# A minibinder for the DUF3757 domain-containing protein of Arsenophonus nasoniae

Target sequence: MIAEKTTVQSFEGGLAIAESQSAPIKFQYCTYRVGVDKTLDMRFTPKNEKEFTIQTVGNLWKEEAGPFGLIYKVCEKTAPENCKFTIRQ

Starting binder: QSLKKKKLLDKLIEIIVKAIRIARKKKKKSIPTSAFSFHKPIVNLDISVEDKIEFLGFIIRLLFKKSNPKEGEETFKKYRDELIKQSNQ

Predicted starting complex, target first:
């Protein structure tokens, strides 16, 4: 676990992953630039650890097929306001 | 049984997230050196050689997608051949 203080310079993108085409999204990461060759990936984790799902918001999330039936949605090269998502528990 | 599948899924997603992070940096550095760092994690997955080759192909497409498709194909063939050779030992 990293306890280091970091300064975010810019938003690089969001990534949402579902286990299959019909499954809800359970994994969400945001990537931020914190240096010239340095980025930080932040995974969303709810405090109560109960099961949750993620719904991407807006039309800038692009869906791509992954290996083994995984589905991932990518939102990048845009402002973070365009890569919104909601949480449902 | 389901714990083993969950651990495998977590490993696959970690590799995918790393590849996407590297692909987002692509404007600054050569991708072939970064592709080497994925070979050992893929070899160590508890899945069939055929599935390792499929996953390798997906990772290479992520890394080389828009900038160097020829170099991506060459890199894929190199590490695919290494996977097959290792499985025949």

All structures and binding effects described here are computed, not measured.

## Helix 1 against the target's strands

As a variant of the starting design, which is the first baseline, I13M is predicted to be a weaker binder. The binder's Ile13 sits in helix 1 and packs against the target's Ile17, Phe27 and Tyr29. With methionine there, the binder cannot be placed on the target reliably. Both residues are hydrophobic, so the difference is probably one of shape: compact, branched isoleucine may fit this patch better than a longer, more flexible chain.

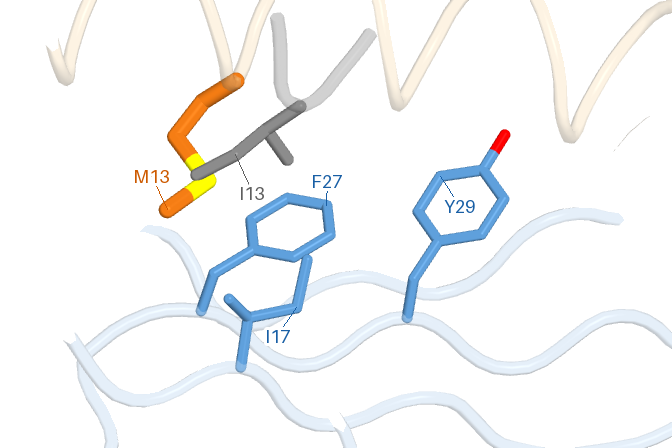
I13M beside the target's Ile17, Phe27 and Tyr29, with the old side chain in gray, the new one in orange and target residues in blue. In every panel, a dashed line is a polar contact in that particular model; the text follows the consensus of the predictions, so the two can differ.

In comparison to the baseline, the binder carrying L9Q shows a large loss of predicted affinity. The binder's Leu9, one helical turn from Ile13, lies against the target's Glu19 and Phe27. The glutamine variant has no dependable binding pose. A polar amide is likely a poor substitute for leucine in covering an aromatic ring and the carbon stem of a glutamate.

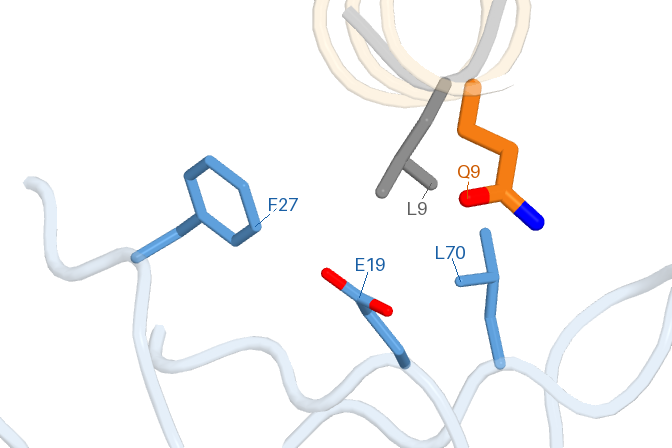
L9Q laid onto the baseline's pose, with the target's Glu19, Phe27 and Leu70.

## Helix 4 and the residues around the target's Phe68

After Y79L, the binder is expected to gain affinity over the baseline. Position 79 is in helix 4 and makes no persistent contact with the target as either tyrosine or leucine, yet the interface rearranges. The binder's Lys6 forms a salt bridge with the target's Glu19, although the binder's Asp10 also comes near that like charge. The binder's Ile13 trades the target's Phe27 for Leu70, while its Ile16 and Glu54 lose touch with the target's Pro67 and Phe68, respectively.

These mixed changes do not clearly explain the gain. Leucine favors helices and may help the binder's own packing, an indirect effect. Y79L is carried forward as the new baseline.

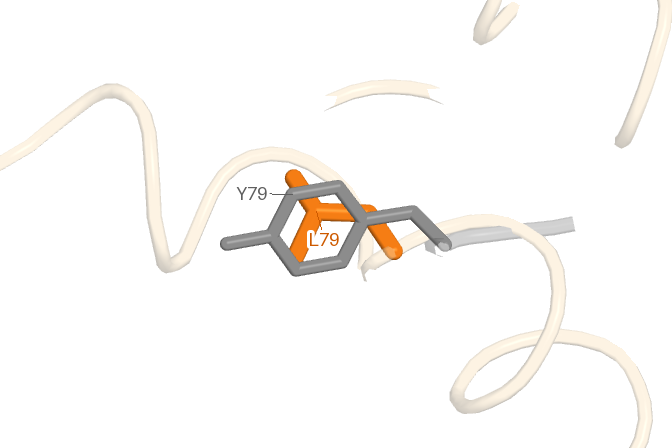
Y79L, with no target residue close enough to be drawn.

With I47W applied, binding is predicted to be sharply reduced. The binder's Ile47 lies in a loop and rests on the target's Phe68. Tryptophan could in principle stack on that ring, but the variant yields no credible pose. The bulky indole may crowd Phe68 or distort the binder's loop.

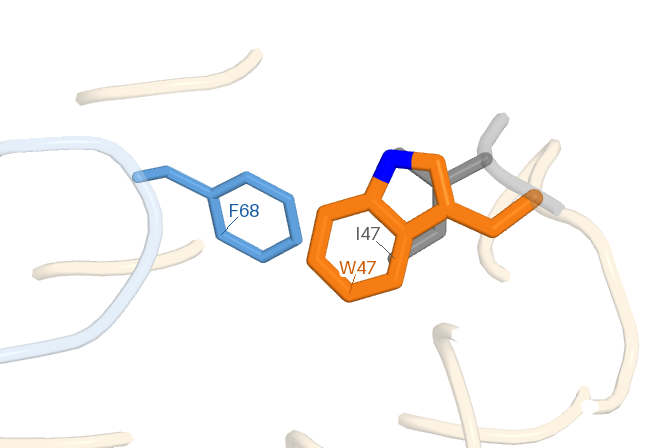
I47W next to the target's Phe68.

D51N is modelled as a weaker binder than the baseline. The binder's Asp51, in helix 3, packs against the target's Phe68, and asparagine keeps that contact while dropping the charge. The pose shifts, however. The binder's Lys6 and Asp10 move away from the target's Glu19, breaking the salt bridge, its Ile13 returns from the target's Leu70 to Phe27, and its Glu54 regains the target's Phe68. The local contact does not account for the loss; perhaps the carboxylate helps hold helix 3 in position.

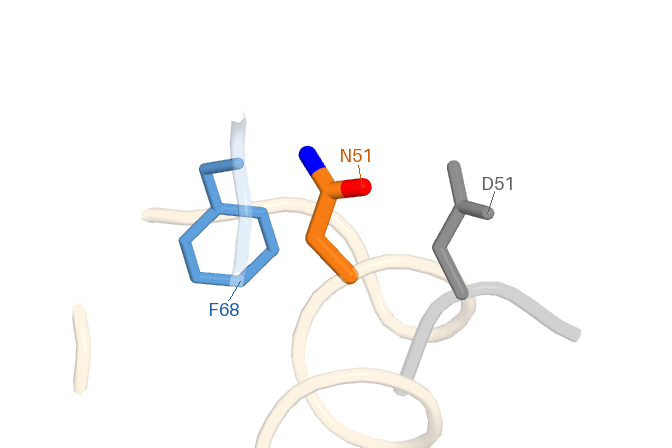
D51N next to the target's Phe68.

## Helix 1 and its neighbors across the binding face

Compared with the baseline, the binder carrying K25S shows essentially no change in predicted affinity. The binder's Lys25, in the loop after helix 1, packs against the target's Asp37 and has a backbone hydrogen bond with the target's Arg33. Serine only grazes the target's Arg33, Asp37 and Thr39. The lysine's contacts therefore seem to contribute little, as is common for flexible residues at the rim of an interface. The baseline keeps Lys25.

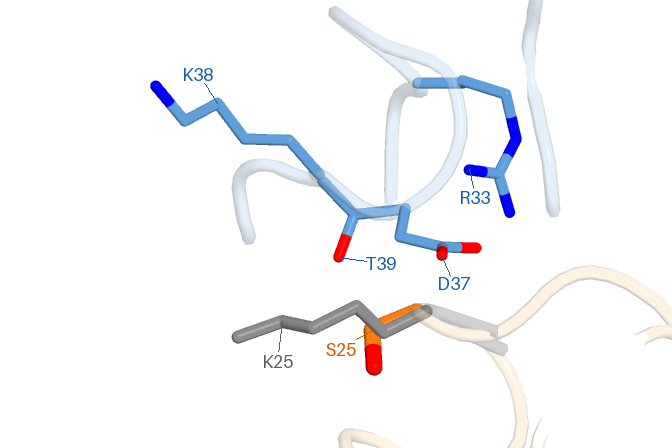
K25S near the target's Arg33, Asp37, Lys38 and Thr39.

After R24L, the binder is expected to lose much affinity relative to the baseline. The binder's Arg24, at the end of helix 1, hydrogen-bonds to the backbone of the target's Gly13 and Gly14, and also to the target's Thr31. It packs against Gly13 and Thr31, makes a backbone hydrogen bond with the target's Arg33, and forms a salt bridge with the target's Glu76. With leucine, no convincing complex emerges. Its side chain has neither charge nor hydrogen-bond donors, which suggests that this site needs polar anchoring that hydrophobic packing cannot replace.

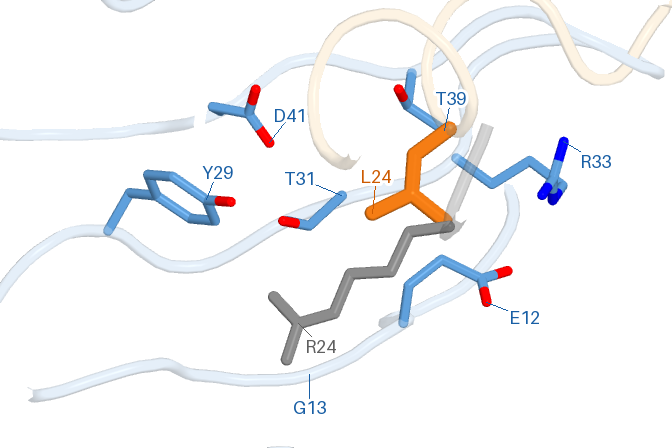
R24L laid onto the baseline's pose, with target residues including Gly13, Thr31 and Arg33.

With I47W+D51N applied, predicted binding is greatly reduced. The binder's Ile47 and Asp51 both touch the target's Phe68 in the baseline, and the variant has no trustworthy pose. Each mutation is unfavorable alone, and I47W is enough for a loss of this size. Neutralizing position 51 evidently does not help accommodate the tryptophan.

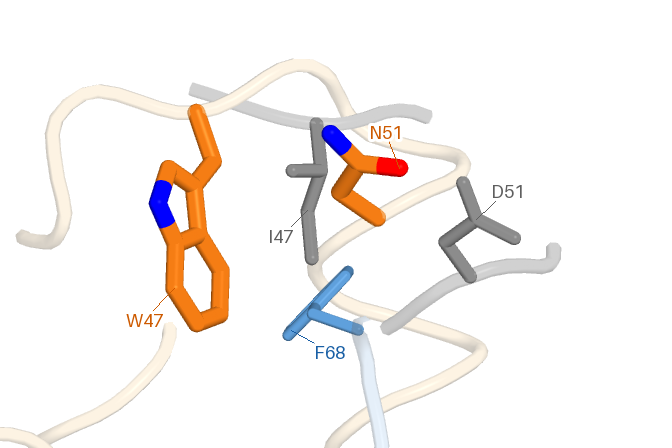
I47W+D51N around the target's Phe68.

As a variant of the baseline, V17L is predicted to be a far weaker binder. The binder's Val17, in the middle of helix 1, packs against the target's Gln28 and Tyr29 and has a backbone hydrogen bond with Tyr29. The leucine variant cannot be positioned with any certainty. The helix appears to lie so close to the target's strand that a side chain larger by one carbon could push it away.

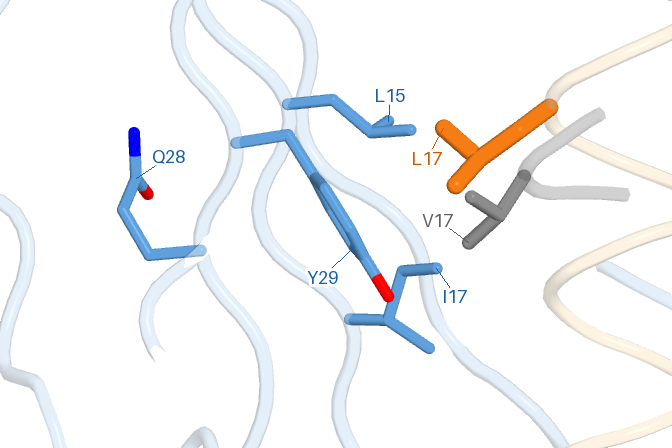
V17L against the target's Leu15, Ile17, Gln28 and Tyr29.

In comparison to the baseline, the binder carrying D10E+V17A shows a loss of computed affinity. The binder's Asp10 sits near the like charge of the target's Glu19, whereas Glu10 merely brushes the target's Phe27. The binder's Ala17 still packs on the target's Tyr29, but lacks valine's contact with Gln28 and its backbone hydrogen bond. Elsewhere, the binder's Lys6 loses its salt bridge to the target's Glu19, its Arg21 loses a backbone hydrogen bond with the target's Tyr29, and its Ile13 moves from the target's Leu70 to Phe27.

Alanine may underfill the space that leucine seems to overfill, but neither mutation is tested alone, so the loss cannot be assigned to either.

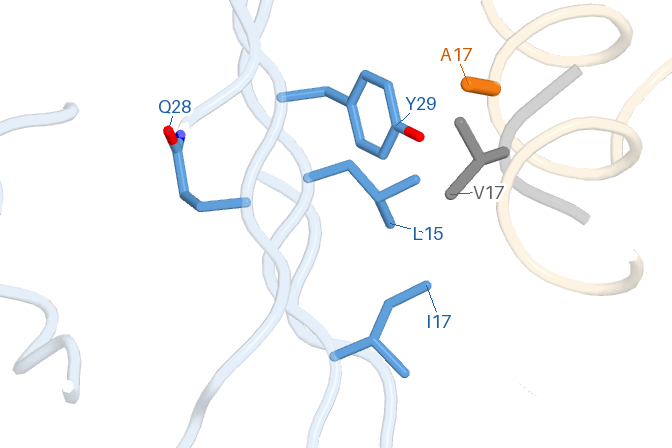
V17A against the target's Leu15, Ile17, Gln28 and Tyr29.

After R24K, the binder is expected to suffer a large loss in affinity. Lysine keeps the positive charge that binder position 24 presents to the target's Glu76, yet no reliable pose is found. Together with R24L, this suggests that charge alone is insufficient. Arginine's flat guanidinium can donate hydrogen bonds in several directions, while lysine's shorter chain and single amine probably cannot serve the target's Gly13, Gly14, Thr31 and Glu76 together.

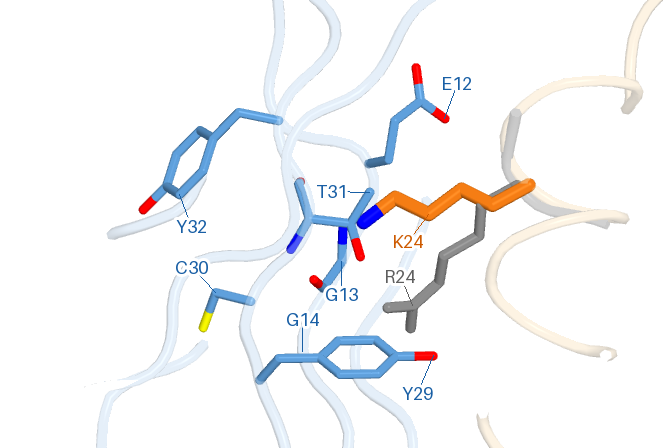
R24K laid onto the baseline's pose, with target residues including Gly13, Gly14, Tyr29 and Thr31.

With R24K+F55Y applied, binding is again predicted to be much reduced. The binder's Phe55, in helix 3, packs against the target's Pro67 and Phe68, and tyrosine adds a hydroxyl to that ring. The variant has no well-defined pose. Since replacing the binder's Arg24 with lysine already causes a large loss, this shows only that F55Y does not rescue it.

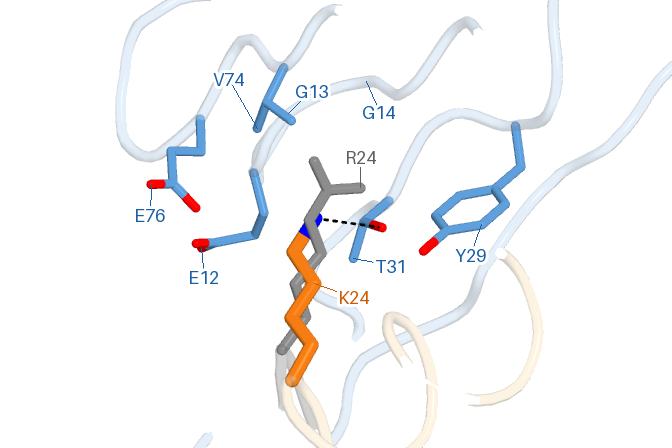
R24K in the R24K+F55Y variant, with target residues including Gly13, Gly14, Thr31 and Glu76.

## Helices 1 and 3 along the target's strands

As a variant of the baseline, L9M+F58W is predicted to be a stronger binder. In helix 3, the binder's Phe58 packs against the target's Gly66, Pro67 and Tyr72. Trp58 keeps this packing and adds a hydrogen bond to the backbone of the target's Ala65, something an indole NH can offer and a phenyl ring cannot. In helix 1, the binder's Leu9 touches the target's Glu19 and Leu70, while Met9 retains only Glu19.

The binder's Ile16, Val17 and Glu54 gain packing on the target's Pro67, Leu15 and Phe68, respectively. Its Lys6 and Asp10 leave the target's Glu19, removing both an attraction and a repulsion, and its Ile13 leaves the target's Leu70. The new hydrogen bond is a plausible contributor, but the mutations are not tested separately. Both join Y79L in the baseline.

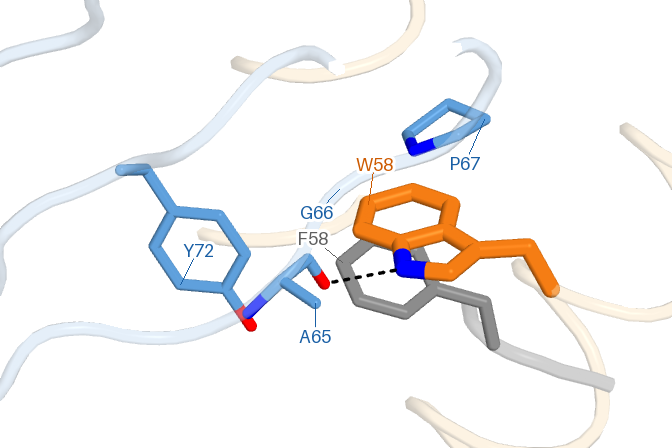
F58W against the target's Ala65, Gly66, Pro67 and Tyr72.

Compared with this baseline, the binder carrying M9K shows a large loss of predicted affinity. Like methionine, the binder's Lys9 packs against the target's Glu19, and it adds a hydrogen bond to that residue's backbone, but it forms no salt bridge. Meanwhile, the binder's Trp58 loses its hydrogen bond to the target's Ala65, its Val17 and Glu54 lose the target's Leu15 and Phe68, and its Asp10 again nears the target's Glu19.

New contacts from the binder's Ile13 to the target's Leu70, and from its Val17 to the target's Tyr29 through a backbone hydrogen bond, do not compensate. Taken with L9Q, the result suggests that position 9 needs a nonpolar side chain despite its acidic neighbor.

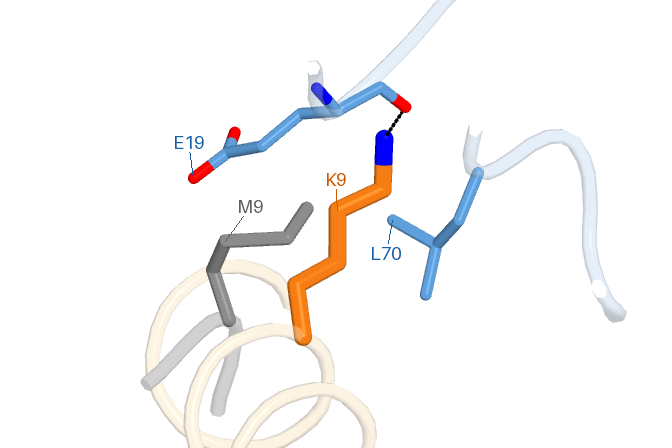
M9K near the target's Glu19 and Leu70.

After L12I, the binder is expected to stay about level with the baseline in affinity. The binder's Leu12, in helix 1, packs against the target's Phe68, and isoleucine does the same. The only other change is added packing of the binder's Arg24 on the target's Glu76. This site seems to accept either branching pattern, and the baseline keeps Leu12.

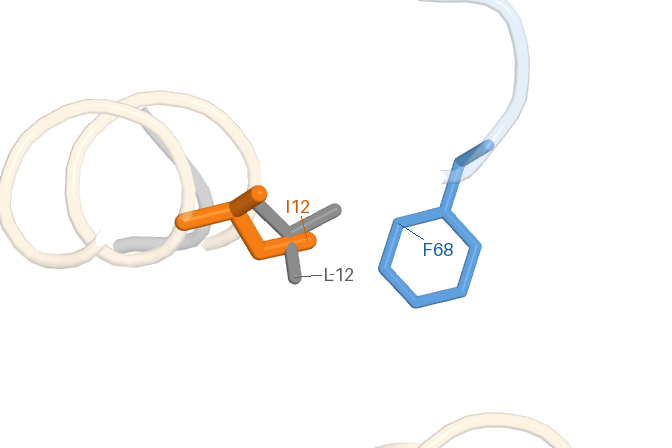
L12I next to the target's Phe68.

With R21N applied, binding is predicted to be enhanced. The binder's Arg21, in helix 1, packs against the target's Tyr29 and Asp41 and forms a salt bridge with Asp41. Asn21 instead hydrogen-bonds to the target's Thr31 and Asp41, and the binder's Arg24 gains packing on the target's Glu76. That packing also appears with L12I without a benefit, so the new hydrogen bonds are the likelier explanation. A short amide may suit this close approach better than a long, mobile arginine, whose exposed salt bridge must compete with water. R21N is carried forward.

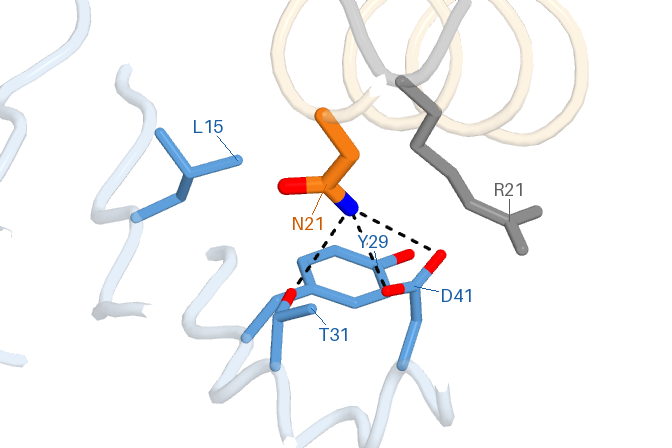
R21N among the target's Leu15, Tyr29, Thr31 and Asp41.

## The resulting design

The best design overall is L9M+R21N+F58W+Y79L. It is predicted to bind far better than the starting design, and its interface is modelled with confidence.

Final binder: QSLKKKKLMDKLIEIIVKAINIARKKKKKSIPTSAFSFHKPIVNLDISVEDKIEFLGWIIRLLFKKSNPKEGEETFKKLRDELIKQSNQ

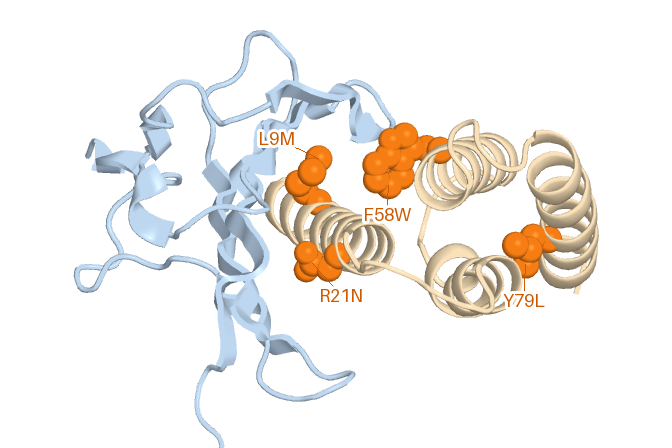
The whole final complex, with the target in pale blue, the binder in pale orange and the side chains that differ from the start as orange spheres.

## What this target wants from a binder

The predictions favor a closely fitted hydrophobic stripe along helix 1. The binder's Met9, Ile13, Val17 and Ile20 cover the target's Leu15, Ile17, Glu19, Phe27, Tyr29 and Tyr72. Position 9 does well with leucine or methionine and poorly with glutamine or lysine. Shape matters further along, where isoleucine is favored over methionine at 13 and valine over leucine at 17.

At the end of that helix, the predictions favor precise polar contacts. The binder's Arg24 links the backbone of the target's Gly14 with Glu76, and neither lysine nor leucine substitutes for it. At 21, asparagine bonded to the target's Thr31 and Asp41 is preferred to arginine. Nearer the start of the helix, the binder's Asp10 pairs with the target's Arg43 in the final model, though its role is not isolated.

The target's Ala65 to Phe68 stretch is covered by the binder's Ile16 and by Asp51, Glu54, Phe55 and Trp58 of helix 3. Tryptophan at 58, favored in combination with Met9, supplies both aromatic packing and a hydrogen bond to the target's backbone. The predictions argue against tryptophan at 47 and asparagine at 51, while tolerating isoleucine at 12 and serine at 25. Away from the interface, they favor leucine over tyrosine at 79, so the binder's own fold deserves attention too.